# Mutating a nanobody against an FeS cluster biogenesis protein

The target was an FeS cluster biogenesis domain-containing protein from Candidatus Lambdaproteobacteria.

Target sequence: MFVITQRAAEQFLAALQEMPEEGLALRIFARRAEKGMAYNMGFDKAQAGDLEYQISGINVVVDPETDHNVTDMMIDFGQLDGAEQFIFANPQDQDPETCGSTAGSSSCGSGCTCG

Starting nanobody (both chains numbered sequentially): QVQLQESGGGLVQAGGSLRLSCAASGTTVALFTTGWYRQAPGKQREWVAGIDMAGSTDYADFVKGRFTISRDNAKNTVFLQMNSLKPEDTAVYYCNRYIPRSRRGVGPWGKGTQVTVSS

Backbone model:
């Protein structure tokens, strides 16, 4: 399960009211890419095979692989690069430069934070 | 009211470049999926490229590698950079909000911006 902040939910609801078509849900698609997670997001009608959720008053549809990939993700709306836009905060979207596994290294120096 | 206005068309020789603009008003452009379409005389309007609410892009095969769609949220504008233009790219270009699965434009169509490519 993922979270939509109040700010983001307000924006999705306002955007849905501006759409000339009724009955739209928020479709989210997430797949692992070479560097973290790649997202698609848009309004669409629910289809057979979708997993359907209601999150912060928003009807959300995802495919089963996306459902796994967005567990514990947060979607926010706020300032980024000088403009308001959607922000995806996903614990599974880790930089591959993070420190290695906990497998036994006592030599983790000052660079172990990797970030 | 959401409004999209096209600009940036013109006459250019084959091999040339143009950058089209789709300026949004009445909303934040990042709140919907925006696409470029084109229509040549006597033909049906066809989808060219799109950029979604997460910023991901997609392209029709006939423009892949030559055209680039982008969005500047600070300017509330979607752009289409058209490189290596060919005479068959001659058309009126439109932008619209659309449903990604069908690529069907859902808002009102504007006047568009004419692109003419001479050989």
């Amino acid at each position: 399960m993922f979270v939509i902040t109040q700010r983001a939910a307000e924006q999705f609801l306002a955007a849905l009211q501006e759409m000339p078509e009724e009955g739209l849900a928020l479709r989210i698609f997430a797949r692992r890419a070479e560097k973290g997670m790649a997202y698609n997001m848009g309004f669409d009608k629910a289809q057979a095979g979708d997993l359907e959720y209601q999150i912060s008053g928003i009807n959300v549809v995802v495919d089963p692989e996306t459902d796994h990939n967005v567990t514990d993700m947060m979607i926010d709306f706020g300032q980024l690069d000088g403009a308001e836009q959607f922000i995806f905060a996903n614990p599974q979207d880790q930089d591959p430069e993070t420190c290695g596994s906990t497998a036994g290294s006592s030599s983790c120096g000052s660079g172990c934070t990797c970030g | 009211q959401v409004q999209l206005q096209e600009s940036g068309g013109g006459l250019v020789q084959a091999g040339g470049s143009l950058r089209l603009s789709c300026a949004a008003s009445g909303t934040t452009v990042a709140l919907f999926t925006t696409g470029w379409y084109r229509q040549a005389p006597g033909k049906q309007r066809e989808w060219v490229a799109g950029i979604d609410m997460a910023g991901s892009t997609d392209y029709a095969d006939f423009v892949k590698g030559r055209f680039t769609i982008s969005r500047d949220n600070a300017k509330n504008t979607v752009f289409l950079q058209m490189n290596s233009l060919k005479p068959e790219d001659t058309a009126v270009y439109y932008c619209n909000r659309y449903i990604p699965r069908s690529r069907r434009g859902v808002g009102p169509w504007g006047k568009g911006t004419q692109v003419t490519v001479s050989s």

All structures and binding effects described here were predicted by computation, and none was measured experimentally.

## 1. Arg97Tyr

Arg97Tyr, in CDR3, left predicted binding essentially unchanged, so the starting design remained the baseline. The arginine had hydrogen-bonded to the backbone of target Glu18, whereas tyrosine rested against target Met19. Binder Phe32 gained contact with Glu18, and binder Ile99 left target Leu24. These exchanges apparently balanced out.

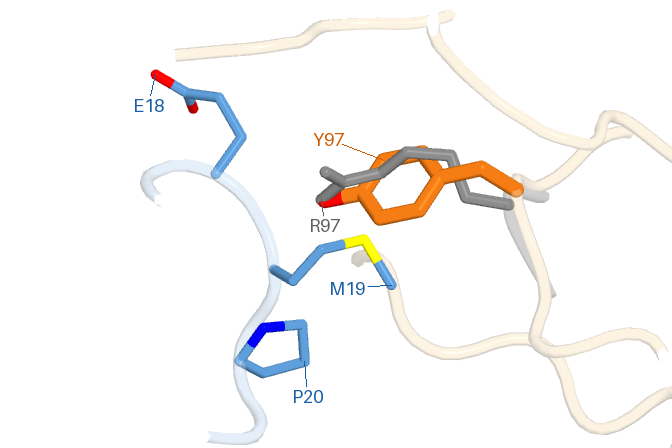
Arg97Tyr beside target Glu18, Met19 and Pro20, with the old side chain gray, the new one orange and target residues blue. Here and below, any dashes link polar atoms that lie close in one sampled model; a bond that most other predictions lack is treated as absent in the text.

## 2. Ile99Lys

Predicted affinity held steady with Ile99Lys in CDR3, and the mutation was not kept. Hydrophobic contact with target Leu24 gave way to a salt bridge with target Glu21. Binder Arg101, however, lost its salt bridge to target Asp44, which may have offset the new pairing.

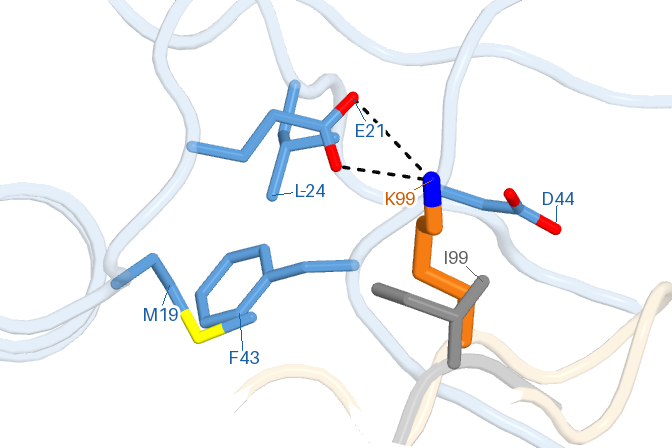
Ile99Lys with target Glu21, Leu24 and Asp44.

## 3. Asp52Ala

Asp52Ala, in CDR2, was predicted to diminish binding sharply and was discarded. The aspartate had hydrogen-bonded to Asn40 and the Met41 backbone on a target strand. Alanine, short and nonpolar, scarcely reached either. Binder Ser56 picked up a bond to Asn40, but this was evidently a poor substitute.

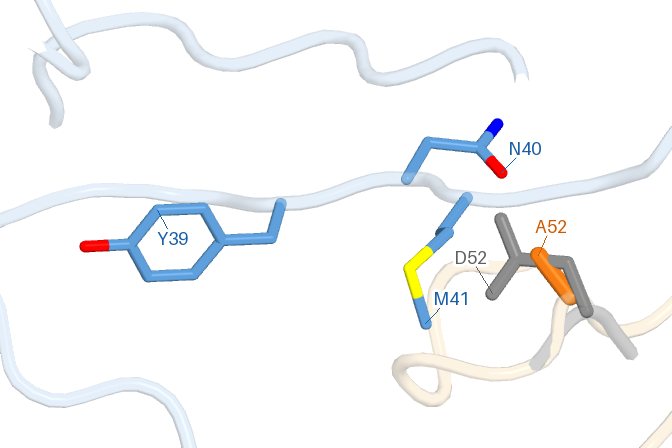
Asp52Ala beside target Tyr39, Asn40 and Met41.

## 4. Asp52Asn

With Asp52Asn, predicted binding was weaker, and the baseline stood. Asparagine preserved the hydrogen bond to target Asn40 but not the one to the Met41 backbone. An amide resembles a carboxylate in shape but is uncharged and has only one accepting oxygen, which probably left it unable to serve both partners.

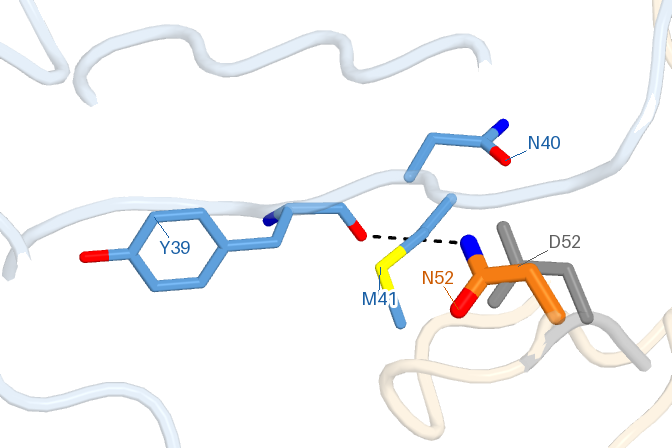
Asp52Asn with target Asn40 and Met41.

## 5. Val106Pro

Predicted affinity fell with Val106Pro in CDR3, so valine stayed. Either residue lay against Pro20 in a target loop, and the contacts therefore did not explain the loss. Proline's restricted backbone may have suited CDR3 less well.

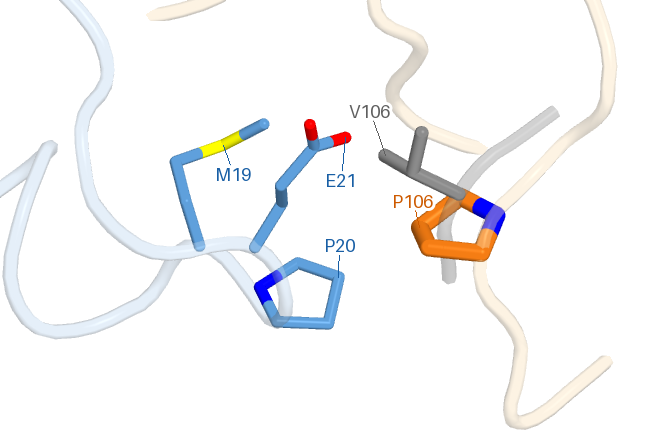
Val106Pro near target Met19, Pro20 and Glu21.

## 6. Ala54Asn

The CDR2 mutant Ala54Asn had a much lower predicted affinity and was dropped. Alanine had nestled against target Tyr39, Asn40 and Phe88, of which asparagine retained only Phe88. Neighboring binder Met53 also lost target Phe12. A larger, polar side chain seemed to fit poorly into this largely aromatic site.

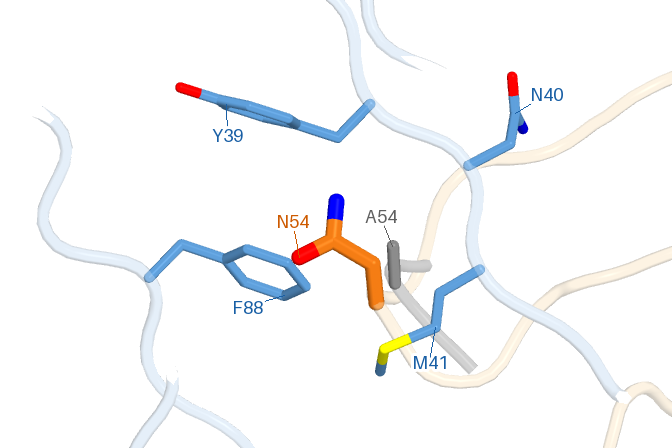
Ala54Asn among target Tyr39, Asn40 and Phe88.

## 7. Thr33Val

Thr33Val, in CDR1, made no appreciable difference to predicted binding and was not adopted. Threonine and the similarly shaped valine both merely grazed target Met41 and Gly42, suggesting that the hydroxyl contributed little. Binder Arg101 lost its hydrogen bond to target Gln47 without apparent cost.

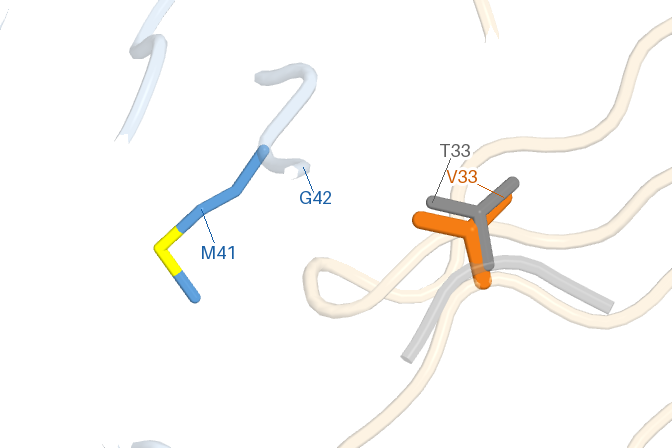
Thr33Val beside target Met41 and Gly42.

## 8. Thr28Arg

Thr28Arg, in CDR1, was predicted to boost binding, and this mutant became the baseline. Threonine had hardly reached target Glu84, but the long, positively charged arginine formed a salt bridge with it. The gain probably came from adding this charge pair without sacrificing existing contacts.

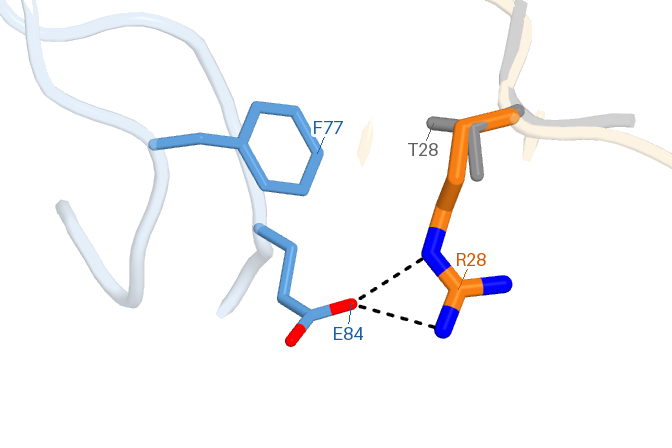
Thr28Arg with target Phe77 and Glu84.

## 9. Ala54Leu

Ala54Leu lowered predicted affinity relative to the new baseline and was set aside. Leucine kept alanine's partners and added target Met41, but binder Leu31, Asp52 and Met53 lost packing against target Gln11, Met41 and Phe12, respectively. As with asparagine, extra bulk here appeared to unsettle the surrounding fit, even when that bulk was hydrophobic.

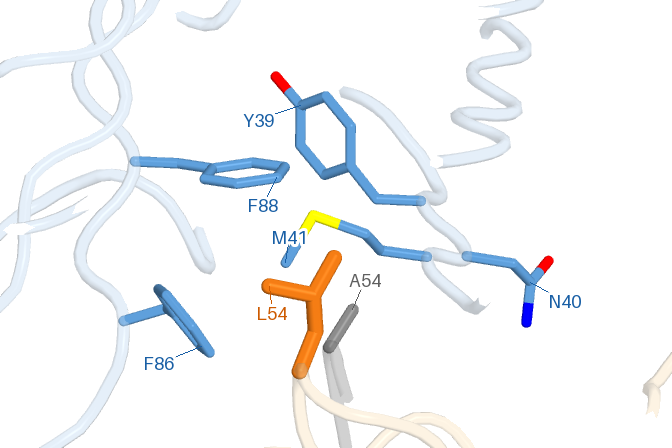
Ala54Leu among target Tyr39, Asn40, Met41 and Phe88.

## 10. Ser56Tyr

Predicted binding was about the same with Ser56Tyr in CDR2, so serine was retained. Its hydrogen bond to the backbone of target Tyr39 was replaced by tyrosine packing against target Asn40, while binder Asp52 lost its hydrogen bond to Asn40. The ring's added surface may have compensated for the missing polar contacts.

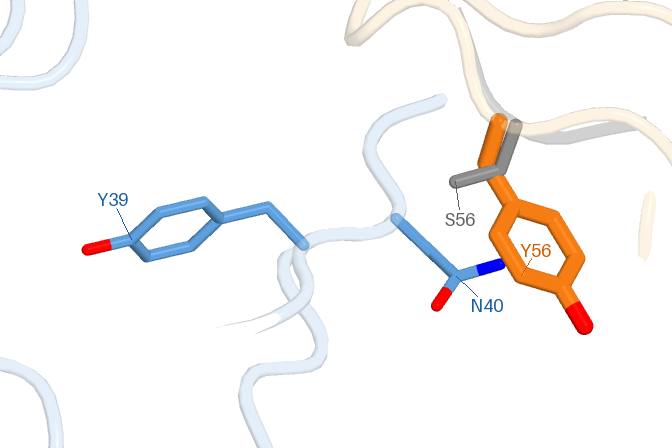
Ser56Tyr beside target Tyr39 and Asn40.

## 11. Val106Asp

Predicted affinity fell steeply with Val106Asp, which was rejected. Aspartate still touched target Pro20, but binder Arg104 lost its salt bridge to target Glu21, and binder Ile99 traded target Asp44 for Met19. A negative charge against nonpolar Pro20 and near acidic Glu21 was probably unfavorable.

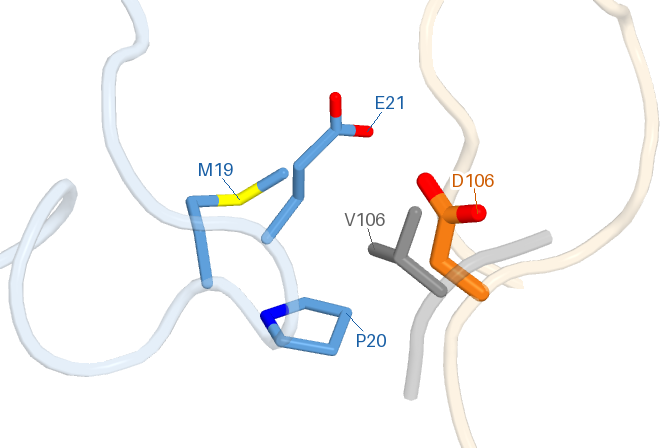
Val106Asp with target Pro20 and Glu21.

## 12. Asp52Gly

Asp52Gly gave far weaker predicted binding and was not carried forward. Without a side chain, the position lost its hydrogen bonds and nearly all contact with target Asn40 and Met41. The result resembled that of alanine, suggesting that the aspartate was an anchor.

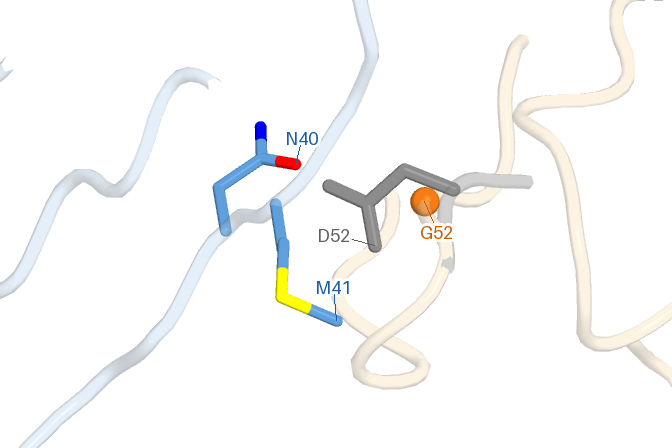
Asp52Gly beside target Asn40 and Met41.

## 13. Asp52Leu

Asp52Leu was likewise predicted to diminish binding greatly, leaving the baseline in place. Leucine, branched like aspartate, lay against target Asn40 but could not hydrogen-bond through its side chain, and contact with Met41 disappeared. Filling the space was apparently insufficient without polar atoms.

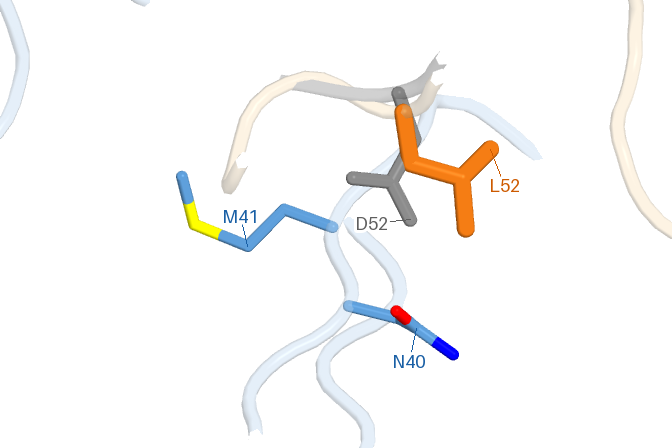
Asp52Leu with target Asn40 and Met41.

## 14. Met53Ile

Predicted affinity was lower for Met53Ile in CDR2, and methionine was kept. Isoleucine maintained the backbone hydrogen bond with target Met41 and the packing against Met41, Gly42, Phe43 and Phe86, but fell short of Phe12. Several polar contacts also shifted elsewhere. Methionine's longer, flexible chain probably reached farther into this hydrophobic patch than a β-branched one could.

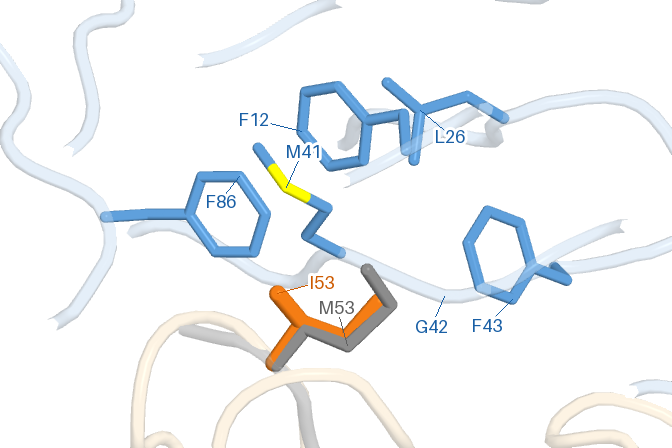
Met53Ile among target Phe12, Met41, Phe43 and Phe86.

## 15. Pro100Phe

Predicted affinity rose with Pro100Phe in CDR3, which joined Thr28Arg in the baseline. Proline had only brushed target Gly42 and Phe43. Phenylalanine spread over target Arg27, Phe29, Asn40, Met41, Gly42 and Asp44, and its backbone hydrogen-bonded to that of Phe43. Binder Phe32 and Met53 also gained target Phe43 and Leu26, respectively. Either the ring or the backbone change could have helped, since proline has no amide hydrogen to donate.

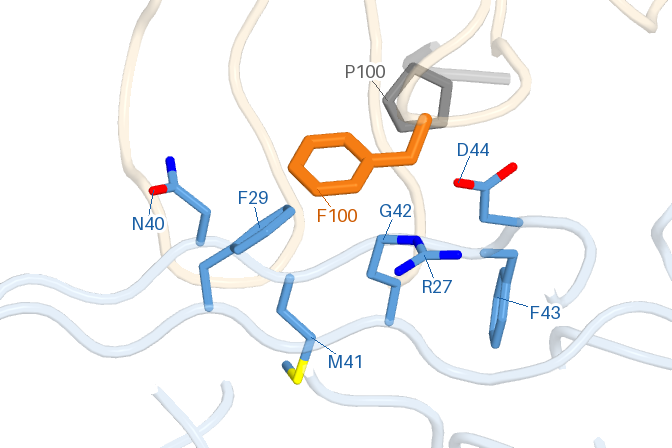
Pro100Phe with target Arg27, Phe29, Gly42, Phe43 and Asp44.

## 16. Phe100Gln

Phe100Gln left predicted affinity roughly level, and phenylalanine stayed in the baseline. Glutamine gave up much of the ring's packing but kept target Gly42, Asp44 and the backbone bond to Phe43. The earlier gain therefore probably owed more to replacing proline and forming that bond than to aromatic surface.

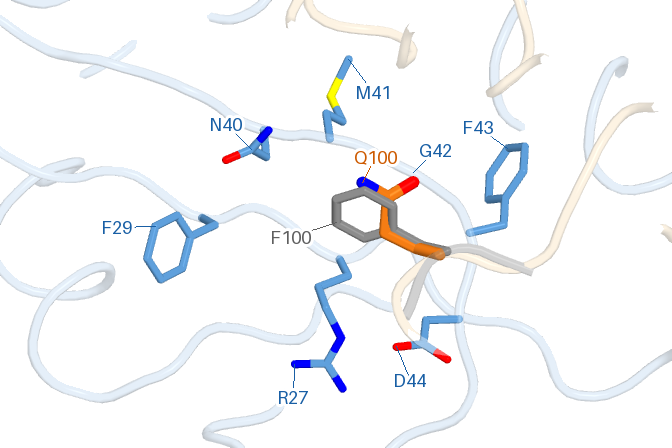
Phe100Gln with target Phe29, Gly42, Phe43 and Asp44.

## 17. Asp52Asn

On the baseline containing Arg28 and Phe100, Asp52Asn again weakened predicted binding and was not kept. Asparagine still hydrogen-bonded to target Asn40 but lost both its packing and its backbone bond with Met41. The improvements elsewhere had apparently not made that contact dispensable.

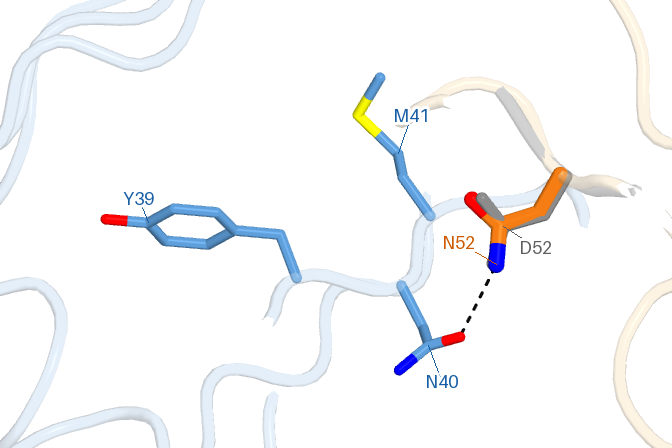
Asp52Asn beside target Tyr39, Asn40 and Met41.

## 18. Asp52Arg

Predicted binding was much weaker with Asp52Arg, so aspartate remained. Arginine hydrogen-bonded to target Asn40 but missed Met41. Binder Met53, Ala54 and Ser56 also lost contacts with target Phe12, Asn40 and Tyr39, respectively. The long, cationic side chain could not take over aspartate's role as an acceptor and probably crowded CDR2.

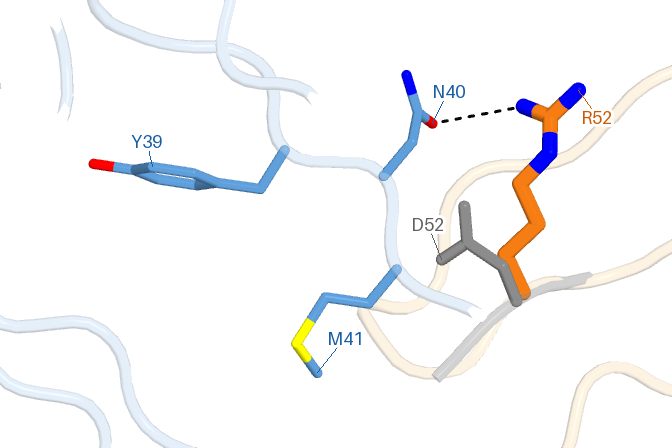
Asp52Arg with target Tyr39, Asn40 and Met41.

## 19. Thr27Ser

Thr27Ser, in CDR1, was neutral for predicted binding and was not adopted. Threonine had hydrogen-bonded to target Glu18, whereas serine made no persistent contact. Binder Phe32 lost target Ala15, Glu18 and Met19, but framework Val2 and CDR3 Arg97 regained contacts with Glu18. This end of the target helix seemed to accept alternative arrangements.

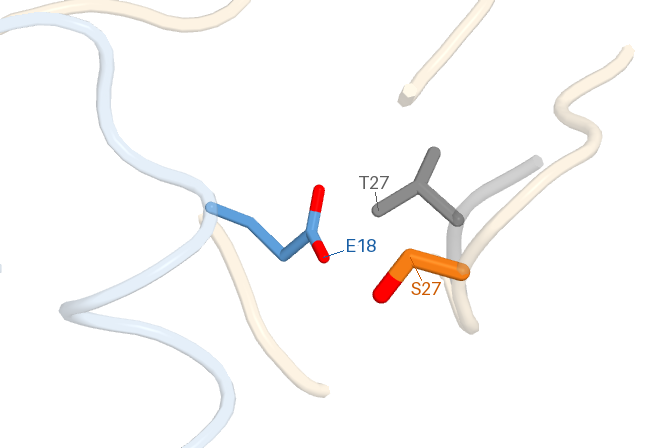
Thr27Ser beside target Glu18.

## The resulting design

The best design was Thr28Arg/Pro100Phe. Its predicted binding was much stronger than that of the starting nanobody, and its interface was modelled with confidence.

Final sequence: QVQLQESGGGLVQAGGSLRLSCAASGTRVALFTTGWYRQAPGKQREWVAGIDMAGSTDYADFVKGRFTISRDNAKNTVFLQMNSLKPEDTAVYYCNRYIFRSRRGVGPWGKGTQVTVSS

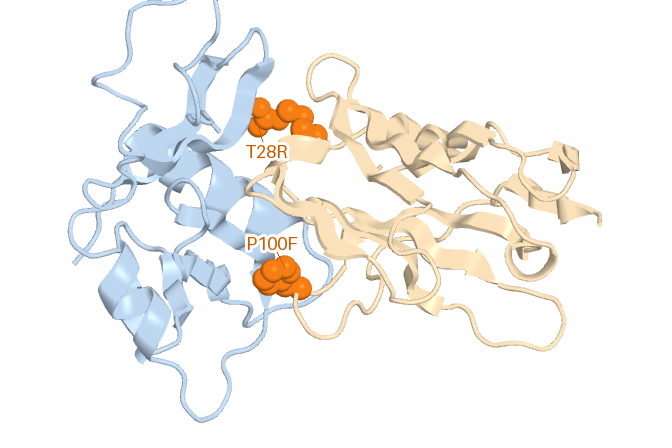
The whole final complex, with the target pale blue, the binder pale orange and the side chains changed by Thr28Arg/Pro100Phe as orange spheres.

## What the target wanted from a binder

The predictions favored a close fit along the target strand from Tyr39 to Asp44, anchored by CDR2. Binder position 52 needed aspartate, which engaged both target Asn40 and the Met41 backbone; every replacement lost the latter bond and lowered predicted affinity. Position 53 favored methionine, long enough to reach target Phe12, and position 54 favored a small alanine against target Tyr39 and Phe88.

Beyond this core, the models favored arginine at binder position 28, opposite target Glu84, and a residue at 100 able to pair its backbone with target Phe43, for which phenylalanine and glutamine served comparably. Valine suited position 106 against target Pro20. Positions 27, 33, 56, 97 and 99 tolerated the substitutions tried, without gaining from them.

The predictions argued against removing the carboxylate at binder position 52, shortening and branching the side chain at 53, adding bulk at 54, leaving proline at 100, and placing proline or, especially, a negative charge at 106.